# Reading a nanobody interface on eIF1

The target is eukaryotic translation initiation factor eIF1 from Endopterygota, a small protein that helps the ribosome choose the start codon. The site spans two helical stretches and their adjoining loops, with a contribution from one strand.

Target sequence: MSIQNLNTFDPFADAIKGADDDVQDGLVHIRIQQRNGRKTLTTVQGLSAEYDLKKIVRACKKEFACNGTVIEHPEYGEVLQLQGDQRENICQWLTKSGLAKPDQLKVHGF

The binder is a nanobody of 120 residues, with binding loops CDR1, CDR2 and CDR3.

Starting sequence: QVQLQESGGGLVQAGGSLRLSCAASGSTDLISYTGWYRQAPGKQRELLASIQRNGSTDYADSVKDRFTISRDNAKNTVYLQINSLKPEDTAVYYCNSVGLGRSSDDDNYWGQGTQVTVSS

Predicted starting complex, target first:
């Protein structure tokens, strides 16, 4: 359970403020983050508030065989965080589970 | 929260067919998975078929030629058509759904089961 050192890292630090003028409020943003000496993390931001991200983390941990947690961001609210590069896995899982359509997914860092 | 109600079981002769129904009520638009299971006396509960929210289906090898899972979204009901029944298919059949909503701490829902008895 060593992925919980999230207070020293902003998972949105590589977002280009004002340069990525995405006015589409319904998008689900999938990001990868790496820090020197730290394992890769995948974050998922923008899932509908009607879903319980704790349940989603539990399902993803079983499906992807990875660690994960929910973090609270002051601007974005609840954000799903998964250990490793889970970008492809989470896109497929969100689609098959009906939590997002493919055109609602924005994958950063490719 | 989700409530599941199974129906359609009963007594049937070998070679016969039944259609089992799993009617869901409550927060059903947040269901991501529905599966049909069975448990015979003295045996472990086994997964027979499942359907994902996007329509993807999966079947146990033991039943894939005889059982068909389907869904009617307008009725919030998942069906299991069970054909060419054998005495070995005698069991209580259960449906199971996974829900991802905030209205309950539970994410895993089971119906009460429906008995299928296949006579020789």

Residues are numbered sequentially along each chain, without an antibody numbering scheme. All structures and effects on binding here come from a model's predictions, and none is measured.

At the start, the binder's CDR3 lies along target residues A49 to R58, CDR2 meets K96 to G98, and CDR1 touches both regions. Each variant is made from the best design so far and compared with it. Mutations always refer to the binder.

## The target's A49–K55 stretch

The first variant pairs L30P in CDR1 with R102N in CDR3 and is a far poorer predicted binder. Binder L30 originally rests against target E50 and Y51. Binder R102 hydrogen-bonds to the backbone of target A49 and Y51, lies along E50 to D52, and forms a salt bridge with E78. The model cannot place the variant confidently. Asparagine lacks arginine's reach and charge, and proline constrains the backbone, so either could be responsible.

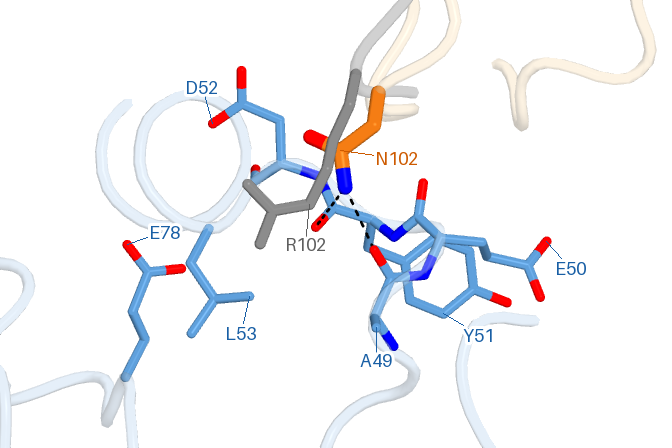
R102N beside target A49 to L53 and E78, with the old side chain gray, the new one orange and target residues blue. The close-ups each come from a single predicted structure, whose polar contacts are dashed; the text follows the consensus of the predictions, so the two can differ.

G101T, in CDR3, scores far below the starting design. The glycine's backbone hydrogen-bonds to target K55, whereas the threonine variant has no reliable pose. A branched side chain may disfavor the loop shape that presents this backbone.

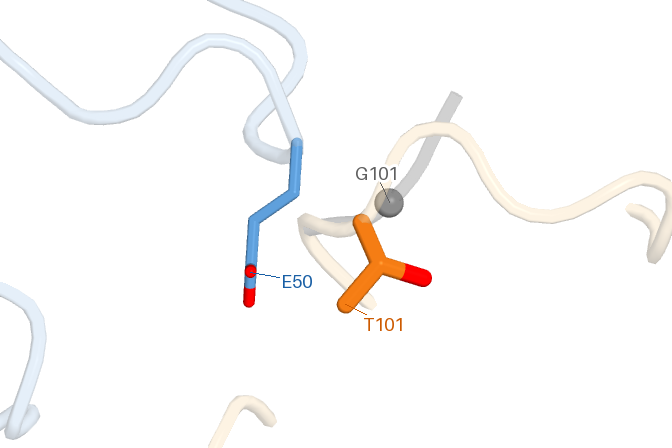
G101T with target E50.

With Q52L in CDR2 and S104A in CDR3, the nanobody is much less likely to bind, by the model. Binder Q52 lies against target K96, and the backbone of binder S104 hydrogen-bonds to target K55. The new complex is too uncertain to read. Both mutations remove polar groups that might support their loops, but their effects cannot be separated.

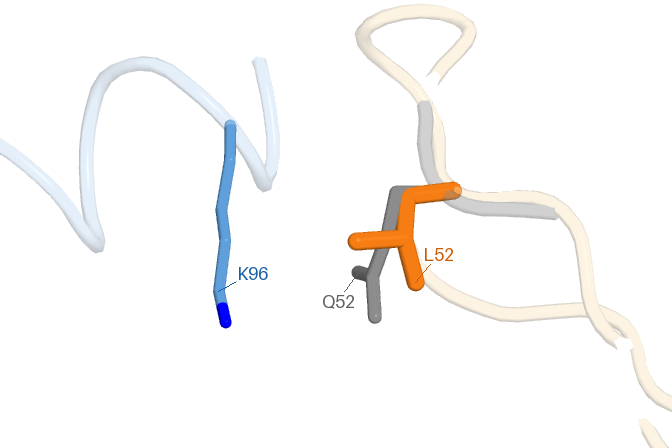
Q52L near target K96, with the variant laid onto the earlier design's pose.

## Around target K96, S97 and L99

R53K and N54D together, both in CDR2, score about level with the starting design, which is retained. Lysine touches target S97 and G98 just as arginine does. Aspartate keeps asparagine's packing and backbone-to-backbone hydrogen bond with target K96. A bond between backbones needs no particular side chain, which may explain the tolerance.

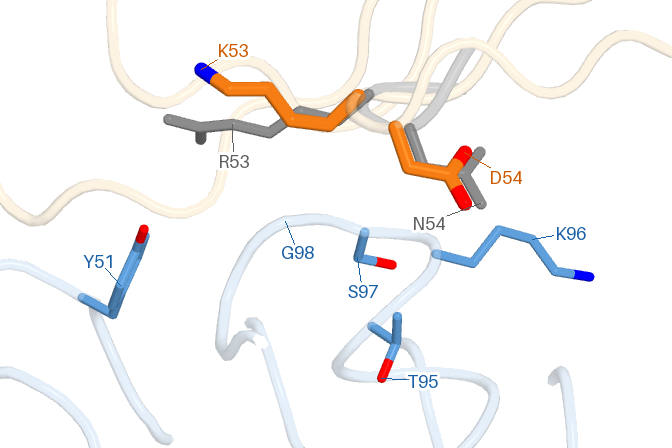
R53K and N54D with target Y51 and T95 to G98.

Combining S32D in CDR1 with Y109F in CDR3 gives a far poorer predicted binder. Binder S32 sits against target S97, while binder Y109 only grazes target K55. No dependable pose emerges for the variant. Burying a charge beside S97 could be costly, although the lost tyrosine hydroxyl may also matter.

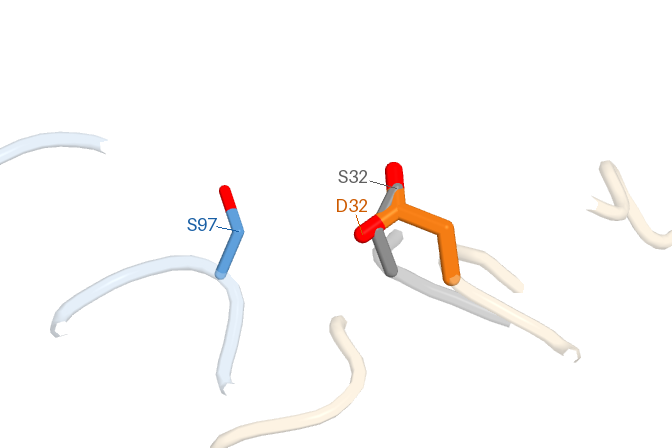
S32D beside target S97.

L100H, in CDR3, leaves the design much less likely to bind, by the model. The leucine nestles against target K55, I56 and L99 while its backbone bonds to that of D52. With histidine, the placement becomes uncertain. A polar, rigid ring is probably a poor match for this largely hydrophobic patch.

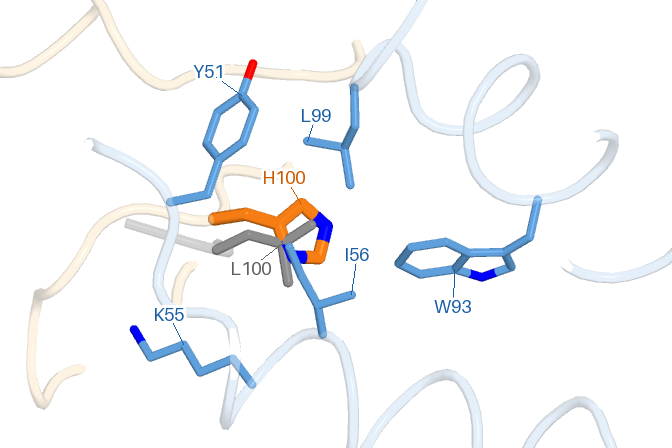
L100H among target Y51, K55, I56, W93 and L99.

## CDR1 and the loops beside it

L30I scores above the starting design and becomes the best design so far. Isoleucine leans on target E50 and Y51, the same partners that leucine has. The contacts do not explain the gain, though branching closer to the backbone might improve the fit.

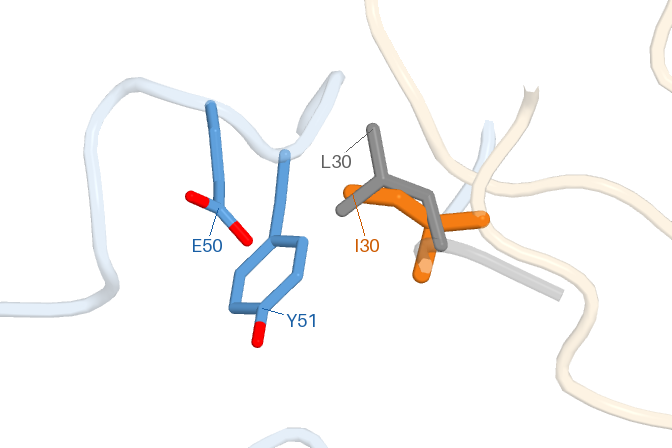
L30I against target E50 and Y51.

Next come R53G in CDR2 and L100V in CDR3, which make a better predicted binder and are both carried forward. Glycine gives up arginine's packing on target S97 and G98 but keeps a backbone bond to K96 seen in the L30I design. Valine retains target I56, L99 and the backbone bond to D52, while losing leucine's contacts with K55 and, in that design, W93. Elsewhere, binder D29 gains a salt bridge with target K55. Smaller side chains may let the loops settle differently, but neither mutation can be credited alone.

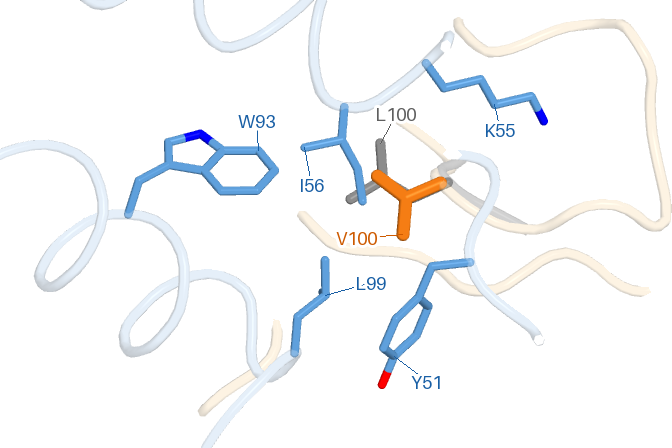
L100V with target Y51, K55, I56, W93 and L99.

The variant carrying I30T and S104R scores far below the best design so far. Binder I30 covers target E50 and Y51, and S104 offers its backbone to target K55. The model finds no convincing arrangement after the change. Threonine reduces the nonpolar surface facing Y51, and arginine brings positive charge near K55, so both are plausible liabilities.

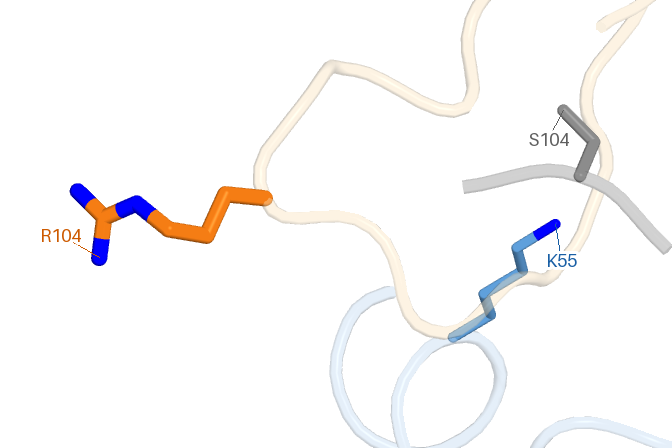
S104R near target K55, with the variant laid onto the earlier design's pose.

Q52E with S104Q is a much poorer predicted binder. The original residues contact target K96 and K55, respectively, and the variant cannot be positioned with confidence. Glutamate near a lysine looks attractive, but opposite charges need suitable geometry to repay the cost of shedding water. The larger side chain at binder position 104 could equally be the cause.

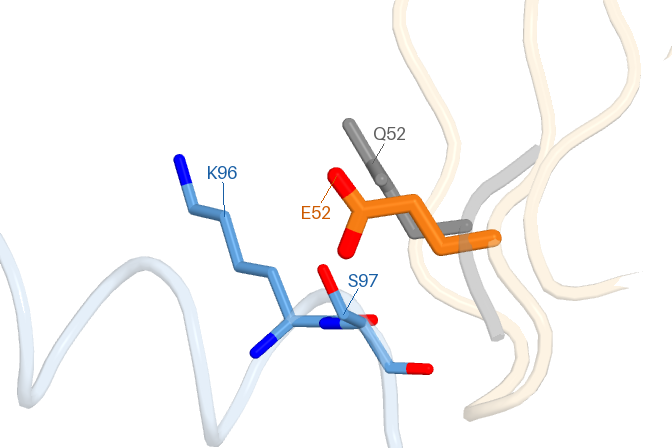
Q52E near target K96 and S97, with the variant laid onto the earlier design's pose.

After D29F in CDR1, binding is far less likely, by the model. Aspartate's salt bridge with target K55 disappears, and phenylalanine finds no steady partner. Backbone-directed hydrogen bonds also vanish between binder G53 and target K96, binder N54 and target T95, and binder R102 and target E50. Such scattered losses suggest a shift of the whole interface.

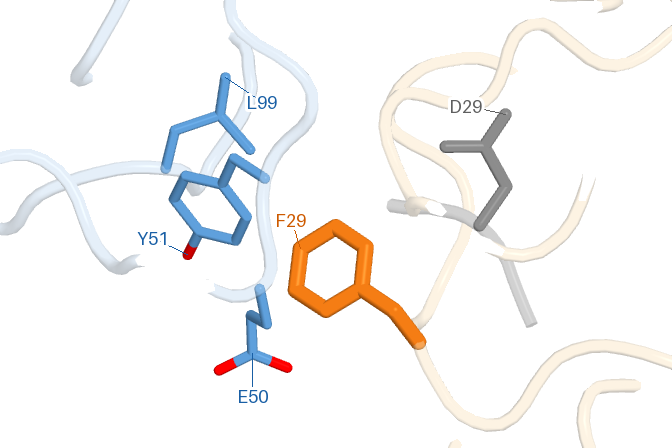
D29F with target E50, Y51 and L99, with the old binder laid onto the new pose.

G53L, in CDR2, scores far below the best design so far. Glycine's backbone bond to target K96 gives way to glancing contacts with Y51, S97, G98 and L99. Binder S32, Q52 and N54 lose their packing on target S97, K96 and T95, respectively, although binder D107 gains packing on target R58. Arginine and lysine fit here in earlier designs, so size alone is an unlikely explanation. Leucine's branched shape may push CDR2 out of place.

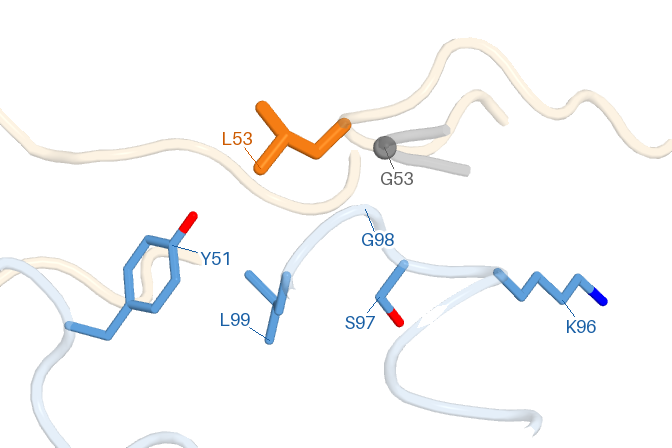
G53L beside target Y51 and K96 to L99.

Two neighboring CDR1 mutations, S32T and Y33R, yield a better predicted binder, and both are kept. Threonine holds serine's contact with target S97 and adds L99, plausibly through its extra methyl group. Arginine brushes target E63, where tyrosine has no steady contact. Binder V100 now also packs against target K55, and the salt bridge from binder D29 is lost, so that bridge appears dispensable. Which mutation drives the gain is unresolved.

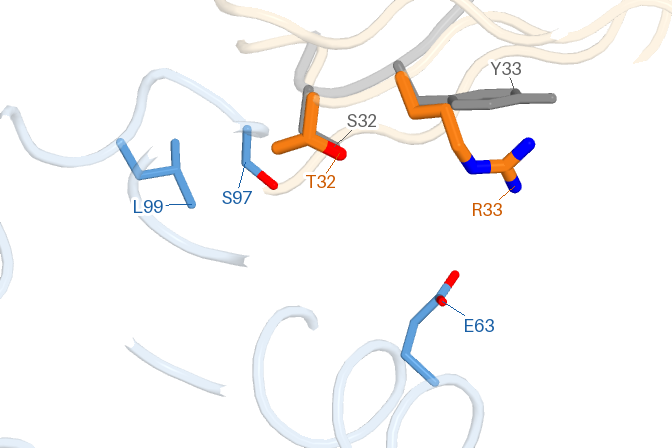
S32T and Y33R with target E63, S97 and L99.

## CDR3 and the target's K55 helix

G99A is a far poorer predicted binder. This CDR3 glycine makes only marginal contact with target K55, yet adding a methyl group leaves no trustworthy pose. The contacts offer little explanation. The loop may need a backbone conformation that only glycine adopts easily.

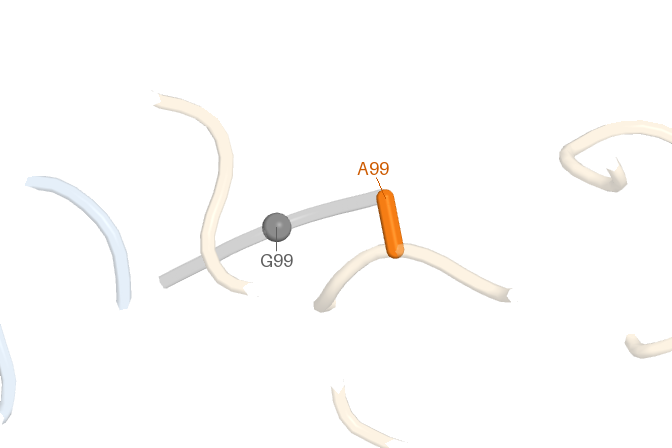
G99A, with no target residue close enough to be drawn.

V100Q and R102W together make binding much less likely, by the model. Binder V100 packs against target K55, I56 and L99, while R102 ties together the A49–D52 loop and E78. The variant's position is uncertain. Glutamine puts a polar group on a hydrophobic patch, and tryptophan cannot form the salt bridge, so either may be enough.

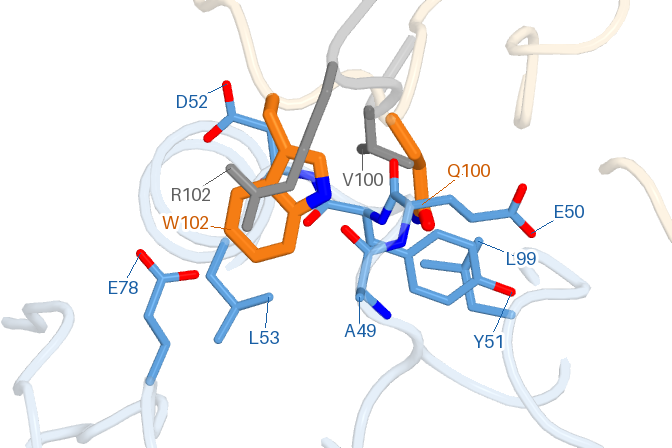
V100Q and R102W with target A49 to L53, E78 and L99, with the variant laid onto the earlier design's pose.

Pairing N54R with R102Y gives a variant that scores far below the best design so far. Binder N54 hydrogen-bonds to the backbones of target T95 and K96, and R102 holds its network around target E50 and E78. Again the model settles on no clear pose. Tyrosine lacks arginine's charge, while the new arginine may be repelled by target K96. Every variant that replaces R102 fares badly, though each carries a second mutation.

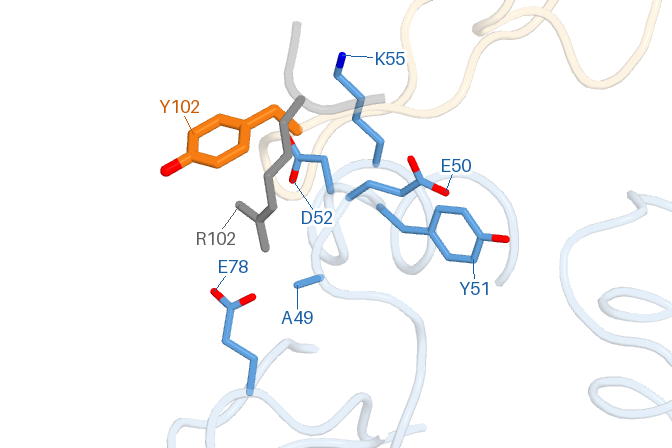
R102Y with target A49 to D52, K55 and E78, with the variant laid onto the earlier design's pose.

V98Y, in CDR3, is more likely to bind, by the model, and is carried forward. Valine has no steady contact with the target. Tyrosine hydrogen-bonds to the backbone of target K55 and packs against A59. Its longer reach and terminal hydroxyl probably extend the interface along the helix.

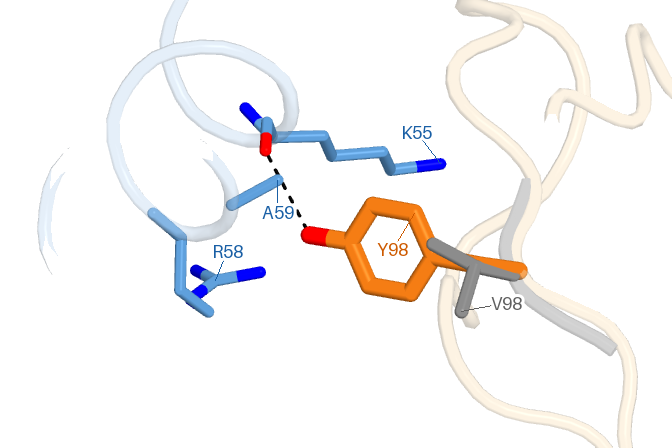
V98Y with target K55, R58 and A59.

## CDR2 at target T95

N54L scores about the same as the best design so far and is not adopted. Leucine keeps the backbone bond to target K96 and the packing on T95. It loses asparagine's hydrogen bond to T95 and packing on K96, but picks up G98. These exchanges may roughly cancel.

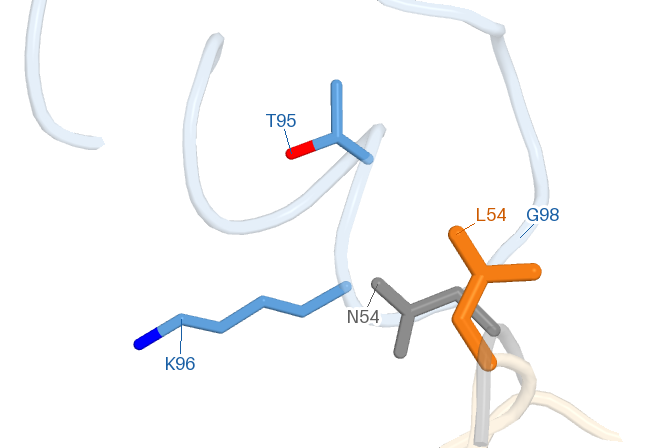
N54L with target T95, K96 and G98.

## What this target wants from a binder

The best design overall carries L30I, S32T, Y33R, R53G, V98Y and L100V. It scores far above the start and has a confidently predicted interface.

Final sequence: QVQLQESGGGLVQAGGSLRLSCAASGSTDIITRTGWYRQAPGKQRELLASIQGNGSTDYADSVKDRFTISRDNAKNTVYLQINSLKPEDTAVYYCNSYGVGRSSDDDNYWGQGTQVTVSS

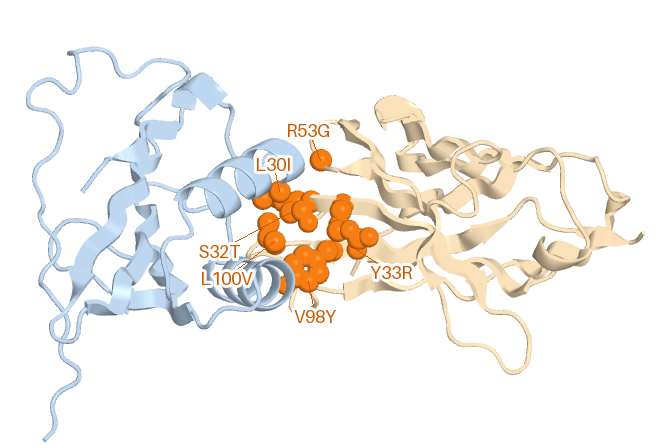
The final complex, with the target pale blue, the binder pale orange and side chains that differ from the start as orange spheres.

The predictions favor a CDR3 that makes extensive use of backbone hydrogen bonds. Binder V100 bonds to target D52, and the backbones of binder G101, S104 and D106 bond to target K55. Around them, the model prefers tyrosine at binder position 98, glycine at 99 and 101, and an aliphatic side chain at 100, facing target I56 and L99. Binder R102 and D107 supply salt bridges to target E78 and R58, although neither is tested alone.

In CDR1, the predictions favor isoleucine at binder position 30 against target Y51, and a small neutral residue at 32 beside target S97 and L99, with T32 and R33 supported only as a pair. CDR2 holds target K96 through the backbones of binder positions 53 and 54, with Q52 packed alongside. Position 54 accepts quite different side chains.

The clearest things to avoid, by the model, are enlarging binder G99 or G101, and placing histidine at 100, leucine at 53 or phenylalanine at 29. Paired mutations also argue, less directly, against replacing binder Q52, R102 or S104.